The binder covered a patch of the plasmid stabilization system protein made mostly of loops, with a hydrophobic area supported by strands and a run of lysines leading into a helix.

Target sequence: MECKVKFIDLELKHAFEDLEKSDPRLFKEVNKAIQDICQNSFCGRNVKKKLIPKELVQKHKIDNLWIYNLRKDWRLLYSVGRDEIEIIAVILDWMDHKDYEKLFKF

The starting design, an 84-residue minibinder: NRELHERIAKRSREYAAIAYGLAEEREAALEVRVWRKEGARSPDGDRVYIAEVTDPESGRRAEFVVDVDDDNSFAFHLFERPLN

The predicted pose of the binder on its target:
């Protein structure tokens, strides 16, 4: 079965494609995360609804948030769901620990 | 709390349907059991609930571990995708 994971928008998809040249180690890790999520969309950590940053809800209209831990304290953010074309997960962003703490306002 | 159980059951059906590759309208047909695991606490001190979702047509079953805080906000803890 084909993997039904996509990026939230073209800007993020292009950022991923650019990673292959600019940061190939991170590219490999994000690609691995996408493959793992494709096999099991629940492989990350689910964020309680009250803790989902409001800016993500407003920007992407999500009702759930999952975190996949990458190496070196990086985080990949995704949401689980489907649309008419059977998407099972949408990649929202990836970020280092500093940006993650800033987004969740630790 | 019946409202809490219903909210957990609803999300469990949604996640299980996605995992099973089922259309959204099939969610209501999934059978779900939700119960509190008495005496269990998550590492963060949350109450622990179990949600078991069965597709009666295929017999596929998923089991979710659900951490519930004092505000009845919850997160799913178990991430295994059930297969036949």
């Amino acid at each position: 079965m084909e993997c039904k994971v996509k990026f939230i928008d073209l800007e993020l998809k292009h950022a991923f494609e650019d990673l292959e040249k600019s940061d190939p180690r991170l590219f490999k890790e994000v690609n691995k995360a996408i493959q793992d999520i494709c096999q099991n969309s629940f492989c990350g950590r689910n964020v309680k609804k009250k803790l989902i940053p409001k800016e993500l809800v407003q920007k992407h209209k999500i009702d759930n948030l999952w975190i996949y831990n990458l190496r070196k304290d990086w985080r990949l953010l995704y949401s689980v769901g489907r649309d008419e074309i059977e998407i099972i997960a949408v990649i929202l962003d990836w970020m280092d620990h500093k940006d993650y703490e800033k987004l969740f306002k630790f | 709390n019946r409202e809490l159980h219903e909210r957990i059951a609803k999300r469990s059906r949604e996640y299980a349907a996605i995992a099973y590759g089922l259309a959204e309208e099939r969610e209501a047909a999934l059978e779900v059991r939700v119960w509190r695991k008495e005496g269990a606490r998550s590492p963060d001190g949350d109450r622990v609930y179990i949600a078991e979702v069965t597709d009666p047509e295929s017999g596929r079953r998923a089991e979710f571990v659900v951490d519930v805080d004092d505000d009845n906000s919850f997160a799913f803890h178990l991430f295994e995708r059930p297969l036949n």

All structures and outcomes described here were computed, and none was measured. The binder's first helix laid Y15, I18 and A19 over the area around target F42, W66 and V80, while binder D46, D69 and D71 paired with target K48 and K50. Each round mutated the current lead, initially this design. Residues below belong to the binder unless marked as the target's.

Round 1 tried A17→Q + D71→Q. In the first helix, A17 had grazed target R82, and the loop residue D71 had formed a salt bridge with target K50. The predicted result was a large loss of binding. The variant could not be placed reliably, so the missing charge was a plausible cause but could not be separated from the helix mutation.

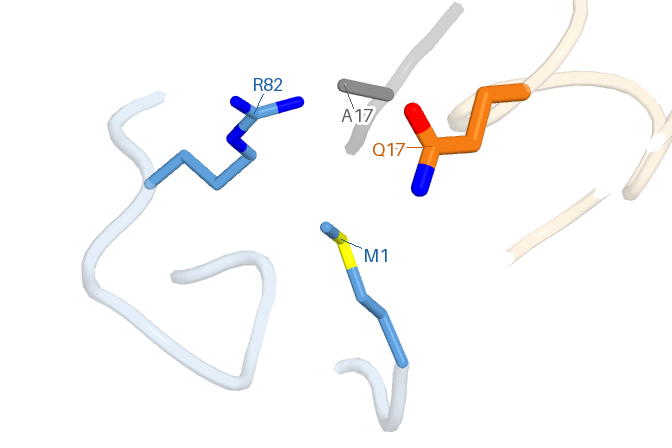
A17→Q beside target M1 and R82, with the old side chain gray, the new one orange and target residues blue. Throughout, dashed lines are the polar contacts of just the one model drawn; the text counts only contacts that most of the models share.

Round 2 made A75→T in the fourth strand, where alanine had rested against target N46 and K48. The variant was expected to fall short of the current lead. No dependable pose emerged, but a branched side chain may have been too bulky for so close an approach.

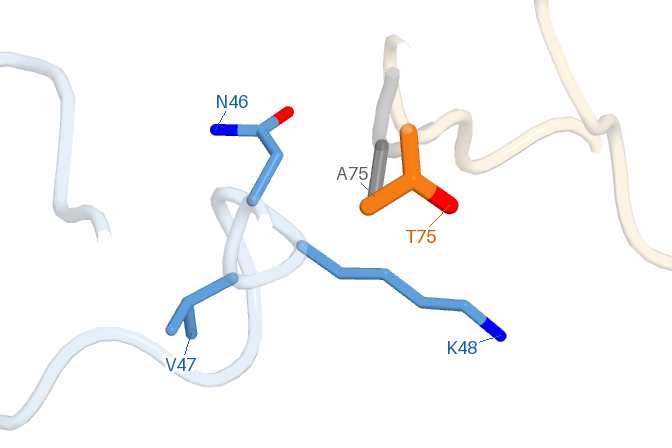
A75→T with target N46, V47 and K48.

Round 3 introduced I18→E, replacing a side chain that lay against target V80, G81 and I88. Predicted affinity was essentially unaltered, and the mutation was not kept. The glutamate still touched target V80, and added a salt bridge to target K4 and a hydrogen bond to target S41. At target R82, E24 gained contact while L22 lost a backbone hydrogen bond. The polar gains apparently offset the losses.

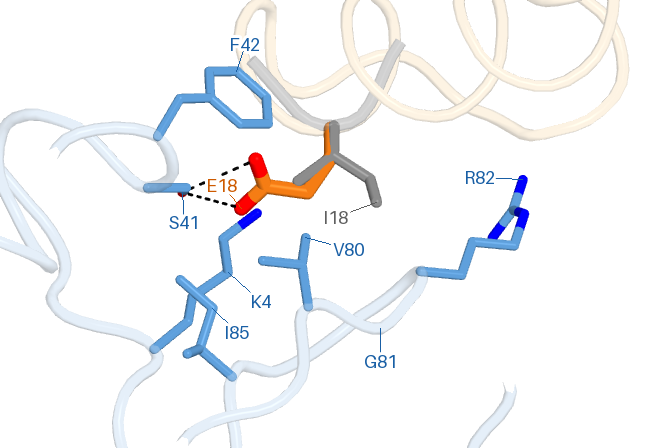
I18→E among target residues including K4, S41, V80 and G81.

Round 4 combined A17→Y + I18→M, at neighbors facing target R82 and the surface around target V80, respectively. By the prediction, this binder might well hold the target far less avidly. Its placement was uncertain, and although either new side chain could have crowded the helix, neither could be singled out.

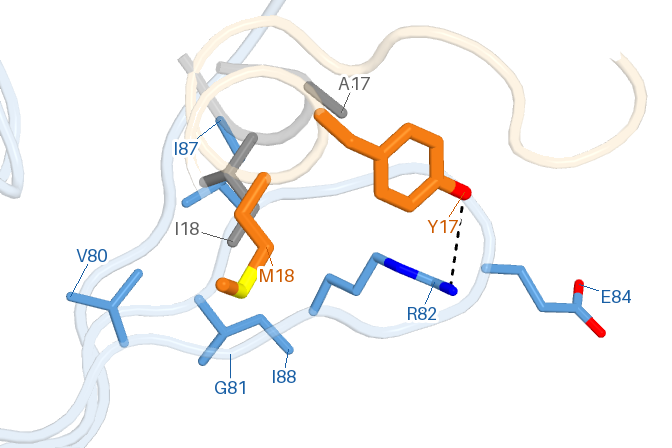
A17→Y + I18→M near target residues including V80, G81, R82 and I88.

Round 5 changed two loop residues, A23→S + L78→G, which had only brushed target R82 and F42, respectively. The model suggested higher affinity, and this became the current lead. S23 stayed marginal, and G78 lightly touched target F42 and W66. Meanwhile I18 gained packing against target F42, and Y15 lost its contact with target N64. Removing the leucine may have let the helix settle differently, though the serine could also have contributed.

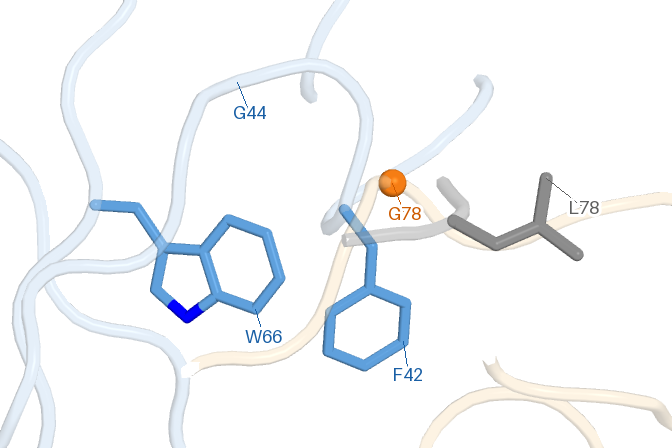
L78→G with target F42, G44 and W66.

Round 6 tested F74→V + F79→G. In the fourth strand, F74 had skimmed target K48 and K49, while the loop residue F79 had leaned on target F42. A large loss of binding was predicted. V74 remained peripheral, G79 made a main-chain hydrogen bond with target F42, and S73 came away from target K48. Losing either ring might have disturbed the strand's seating.

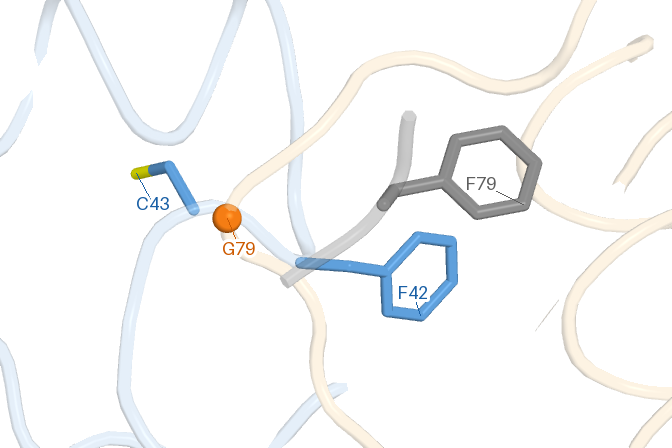
F79→G near target F42 and C43, with the old binder laid onto the new pose.

Round 7 made A40→D in a loop position with no lasting target contact. The variant was expected to surpass the current lead, and it was carried forward. The aspartate made no steady contact either, so the interface offered no explanation.

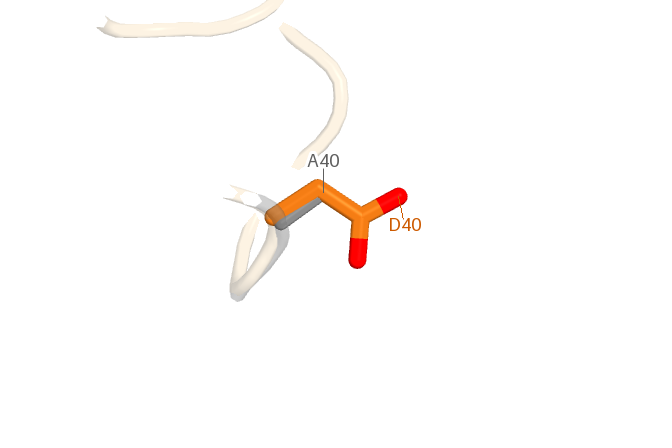
A40→D, with no target residue close enough to draw.

Round 8 paired R11→H + D67→E. From the first helix, R11 had formed a salt bridge with target D63, and in the third strand D67 had just reached target K48. Computed affinity was severely compromised. H11 had no stable partner, and E67 only grazed target R45 and K48. The broken bridge seemed the likelier cause, since histidine is shorter than arginine and mostly neutral.

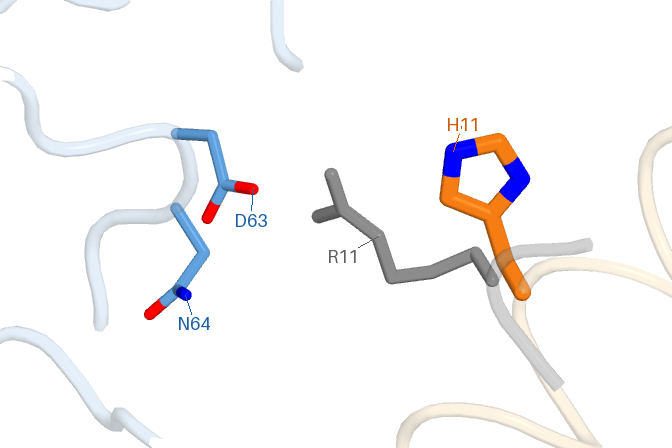
R11→H with target D63 and N64.

Round 9 brought A75→G + E80→L, changing the alanine against target N46 and K48 and a loop glutamate at the edge of target N40. The binder was modelled as binding far less avidly. G75 kept only faint contact, L80 made none consistently, and D69 stopped packing against target K48. Taken with the threonine result, this hinted that a methyl group was the best fit at 75, although L80 might have shared the blame.

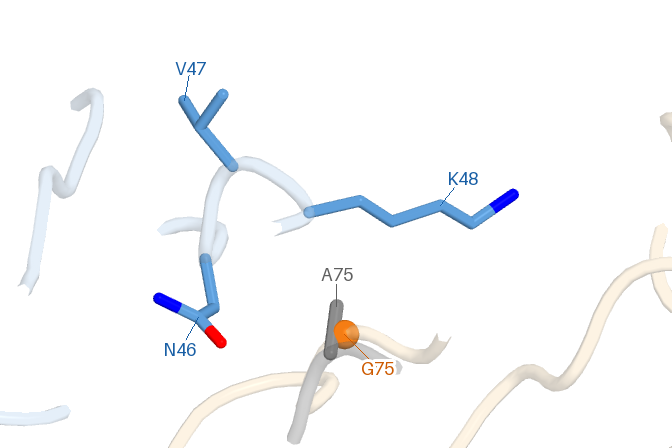
A75→G with target N46, V47 and K48.

Round 10 tried L22→E + D69→S. L22 had made a backbone hydrogen bond to target R82, while D69, in the third strand, had lain against target K48 and paired with target K50. The model put affinity far lower. E22 preserved the hydrogen bond, but S69 scarcely reached either lysine, and I18 lost target G81. That pointed to the missing carboxylate, without isolating it.

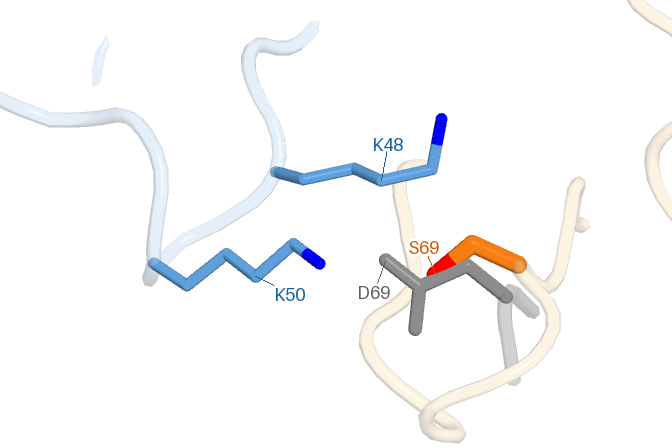
D69→S with target K48 and K50.

Round 11 made F74→Y + R81→I. Both were fringe positions, F74 near target N46, K48 and K49, and the loop residue R81 near target N40. The predicted result was a steep loss of binding. Y74 kept the same light contacts and I81 settled against target F42, which did not account for the drop.

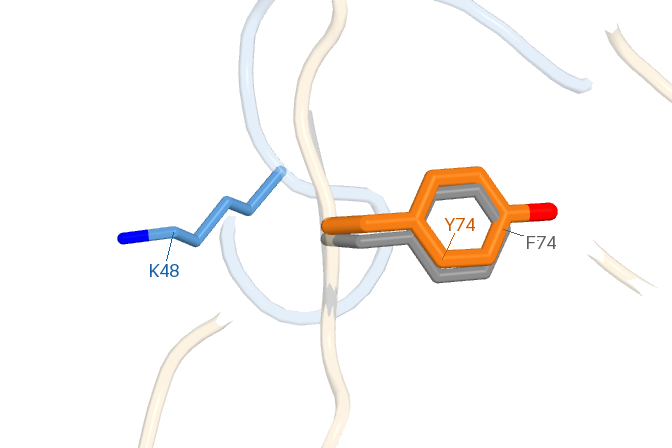
F74→Y beside target K48.

Round 12 joined L22→G + F74→V, altering the loop residue hydrogen-bonded to target R82 and the same lightly engaged phenylalanine. The variant was expected to fall far short of the current lead, and it had no trustworthy pose. Every replacement of F74 had now accompanied a large loss, perhaps because the ring supported the binder's own fold, but none had been tested alone.

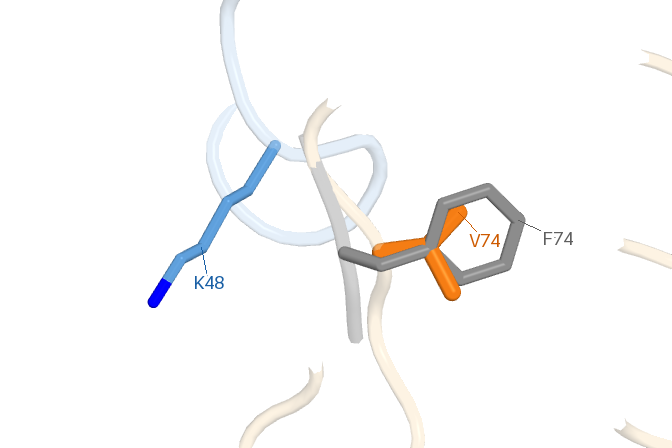
F74→V beside target K48.

Round 13 introduced S73→E + G78→D. S73 had touched target K50 and hydrogen-bonded to its backbone, and G78 had brushed target F42, G44 and W66. Predicted affinity was compromised. E73 still touched target K50 but lost the hydrogen bond, and D78 made no steady contact, although D69 gained a salt bridge to target K48. Extra charge apparently could not substitute for the fit of small residues.

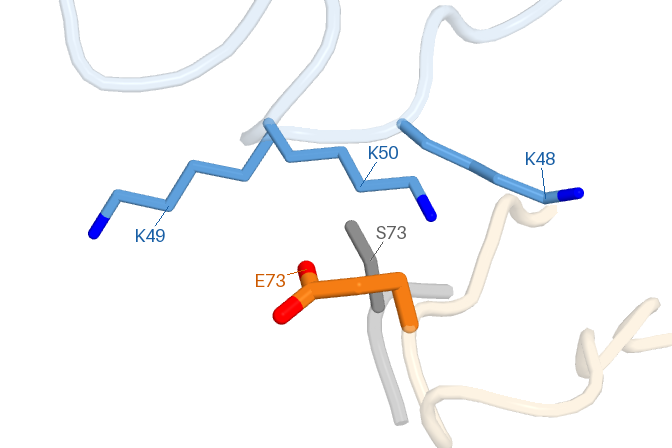
S73→E with target K48, K49 and K50.

Round 14 tested F79→G + E80→P. In the current lead, F79 made backbone hydrogen bonds with target N40 and F42, and E80 hardly reached target N40. This binder was predicted to bind far more avidly, and it became the current lead. Both new residues merely grazed target F42, so contacts did not explain the gain. Glycine followed by proline may have given the loop a more favorable shape. Since F79→G had also appeared in the poor variant of round 6, the accompanying mutations seemed to matter.

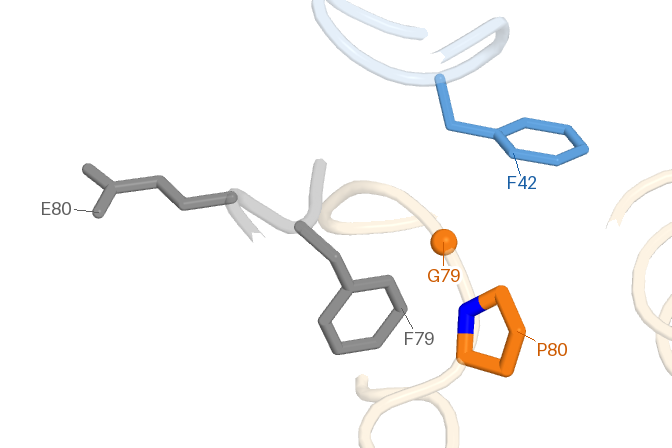
F79→G + E80→P near target F42, with the old binder laid onto the new pose.

Round 15 made D69→E, lengthening an acid that now bridged both target K48 and K50. The model suggested lower affinity. E69 retained both salt bridges, but S73 lost its packing against target K48 and its hydrogen bond to the backbone of target K50. The extra methylene probably nudged the neighboring strand out of position.

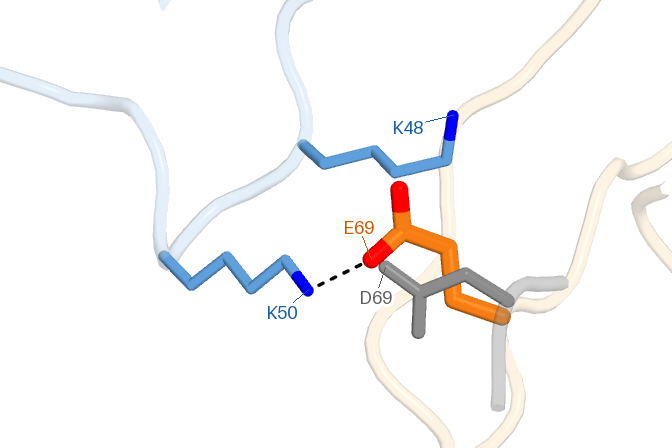
D69→E with target K48 and K50.

Round 16 combined Y15→Q + F76→M. Y15 had nestled against target F42 and W66, hydrogen-bonding to the latter, and F76 had made a backbone hydrogen bond to target N46. The computed result was a large loss of binding. Q15 kept only its packing against target W66, M76 hardly touched target N46, and I18 and S73 also shed contacts. Both helix and strand seemed to loosen, with neither mutation clearly responsible.

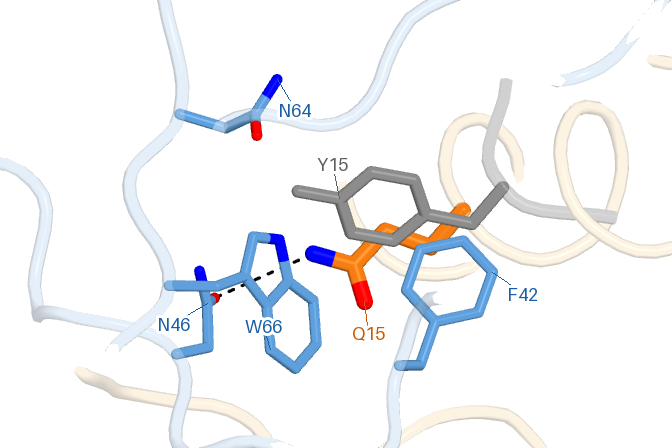
Y15→Q with target F42, N46, N64 and W66.

Round 17 tried Y15→E + A19→I, changing that same tyrosine and an alanine, one turn along, that now only brushed target F42. The variant was expected to fall far below the current lead, and its binding mode was unresolved. A carboxylate would probably suit this aromatic surface poorly, and isoleucine may have added crowding.

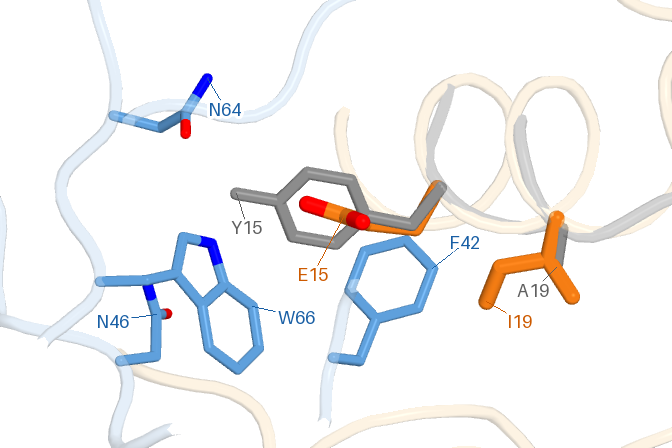
Y15→E + A19→I near target F42, N46, N64 and W66, with the variant laid onto the earlier design's pose.

The best design overall came from round 14 and carried A23→S + A40→D + L78→G + F79→G + E80→P. It had a confidently modelled interface and was predicted to bind far better than the start.

Its sequence: NRELHERIAKRSREYAAIAYGLSEEREAALEVRVWRKEGDRSPDGDRVYIAEVTDPESGRRAEFVVDVDDDNSFAFHGGPRPLN

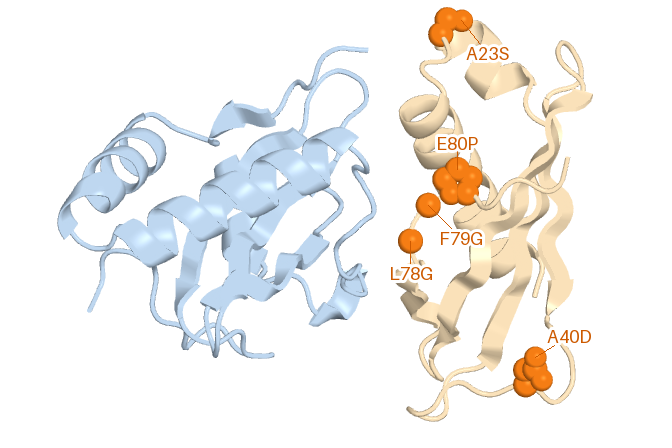
The final complex, with the target pale blue, the binder pale orange and side chains that differ from the start as orange spheres.

The predictions favored a binder that met the target's hydrophobic area with a helix and its lysines with acids. On the helix, that meant a tyrosine at 15 against target F42 and W66, and a long, positive residue at 11 for target D63. Position 18, beside target V80, accepted isoleucine or glutamate. Target R82 was held by a backbone hydrogen bond with L22, packing from E24 and a salt bridge from E27.

Around target K48 and K50, the preferred arrangement had aspartates at 46, 69 and 71, with even glutamate less suitable at 69. The adjoining strand did best with a small, hydrogen-bonding serine at 73, phenylalanine at 74, alanine at 75 and the backbone hydrogen bond between F76 and target N46. The predictions argued against removing salt bridges, replacing Y15 or F74, or resizing the small strand residues, though much of that evidence came from paired mutations. All the predicted gains came from loops outside these main contacts, the largest with glycine and proline just after the fourth strand.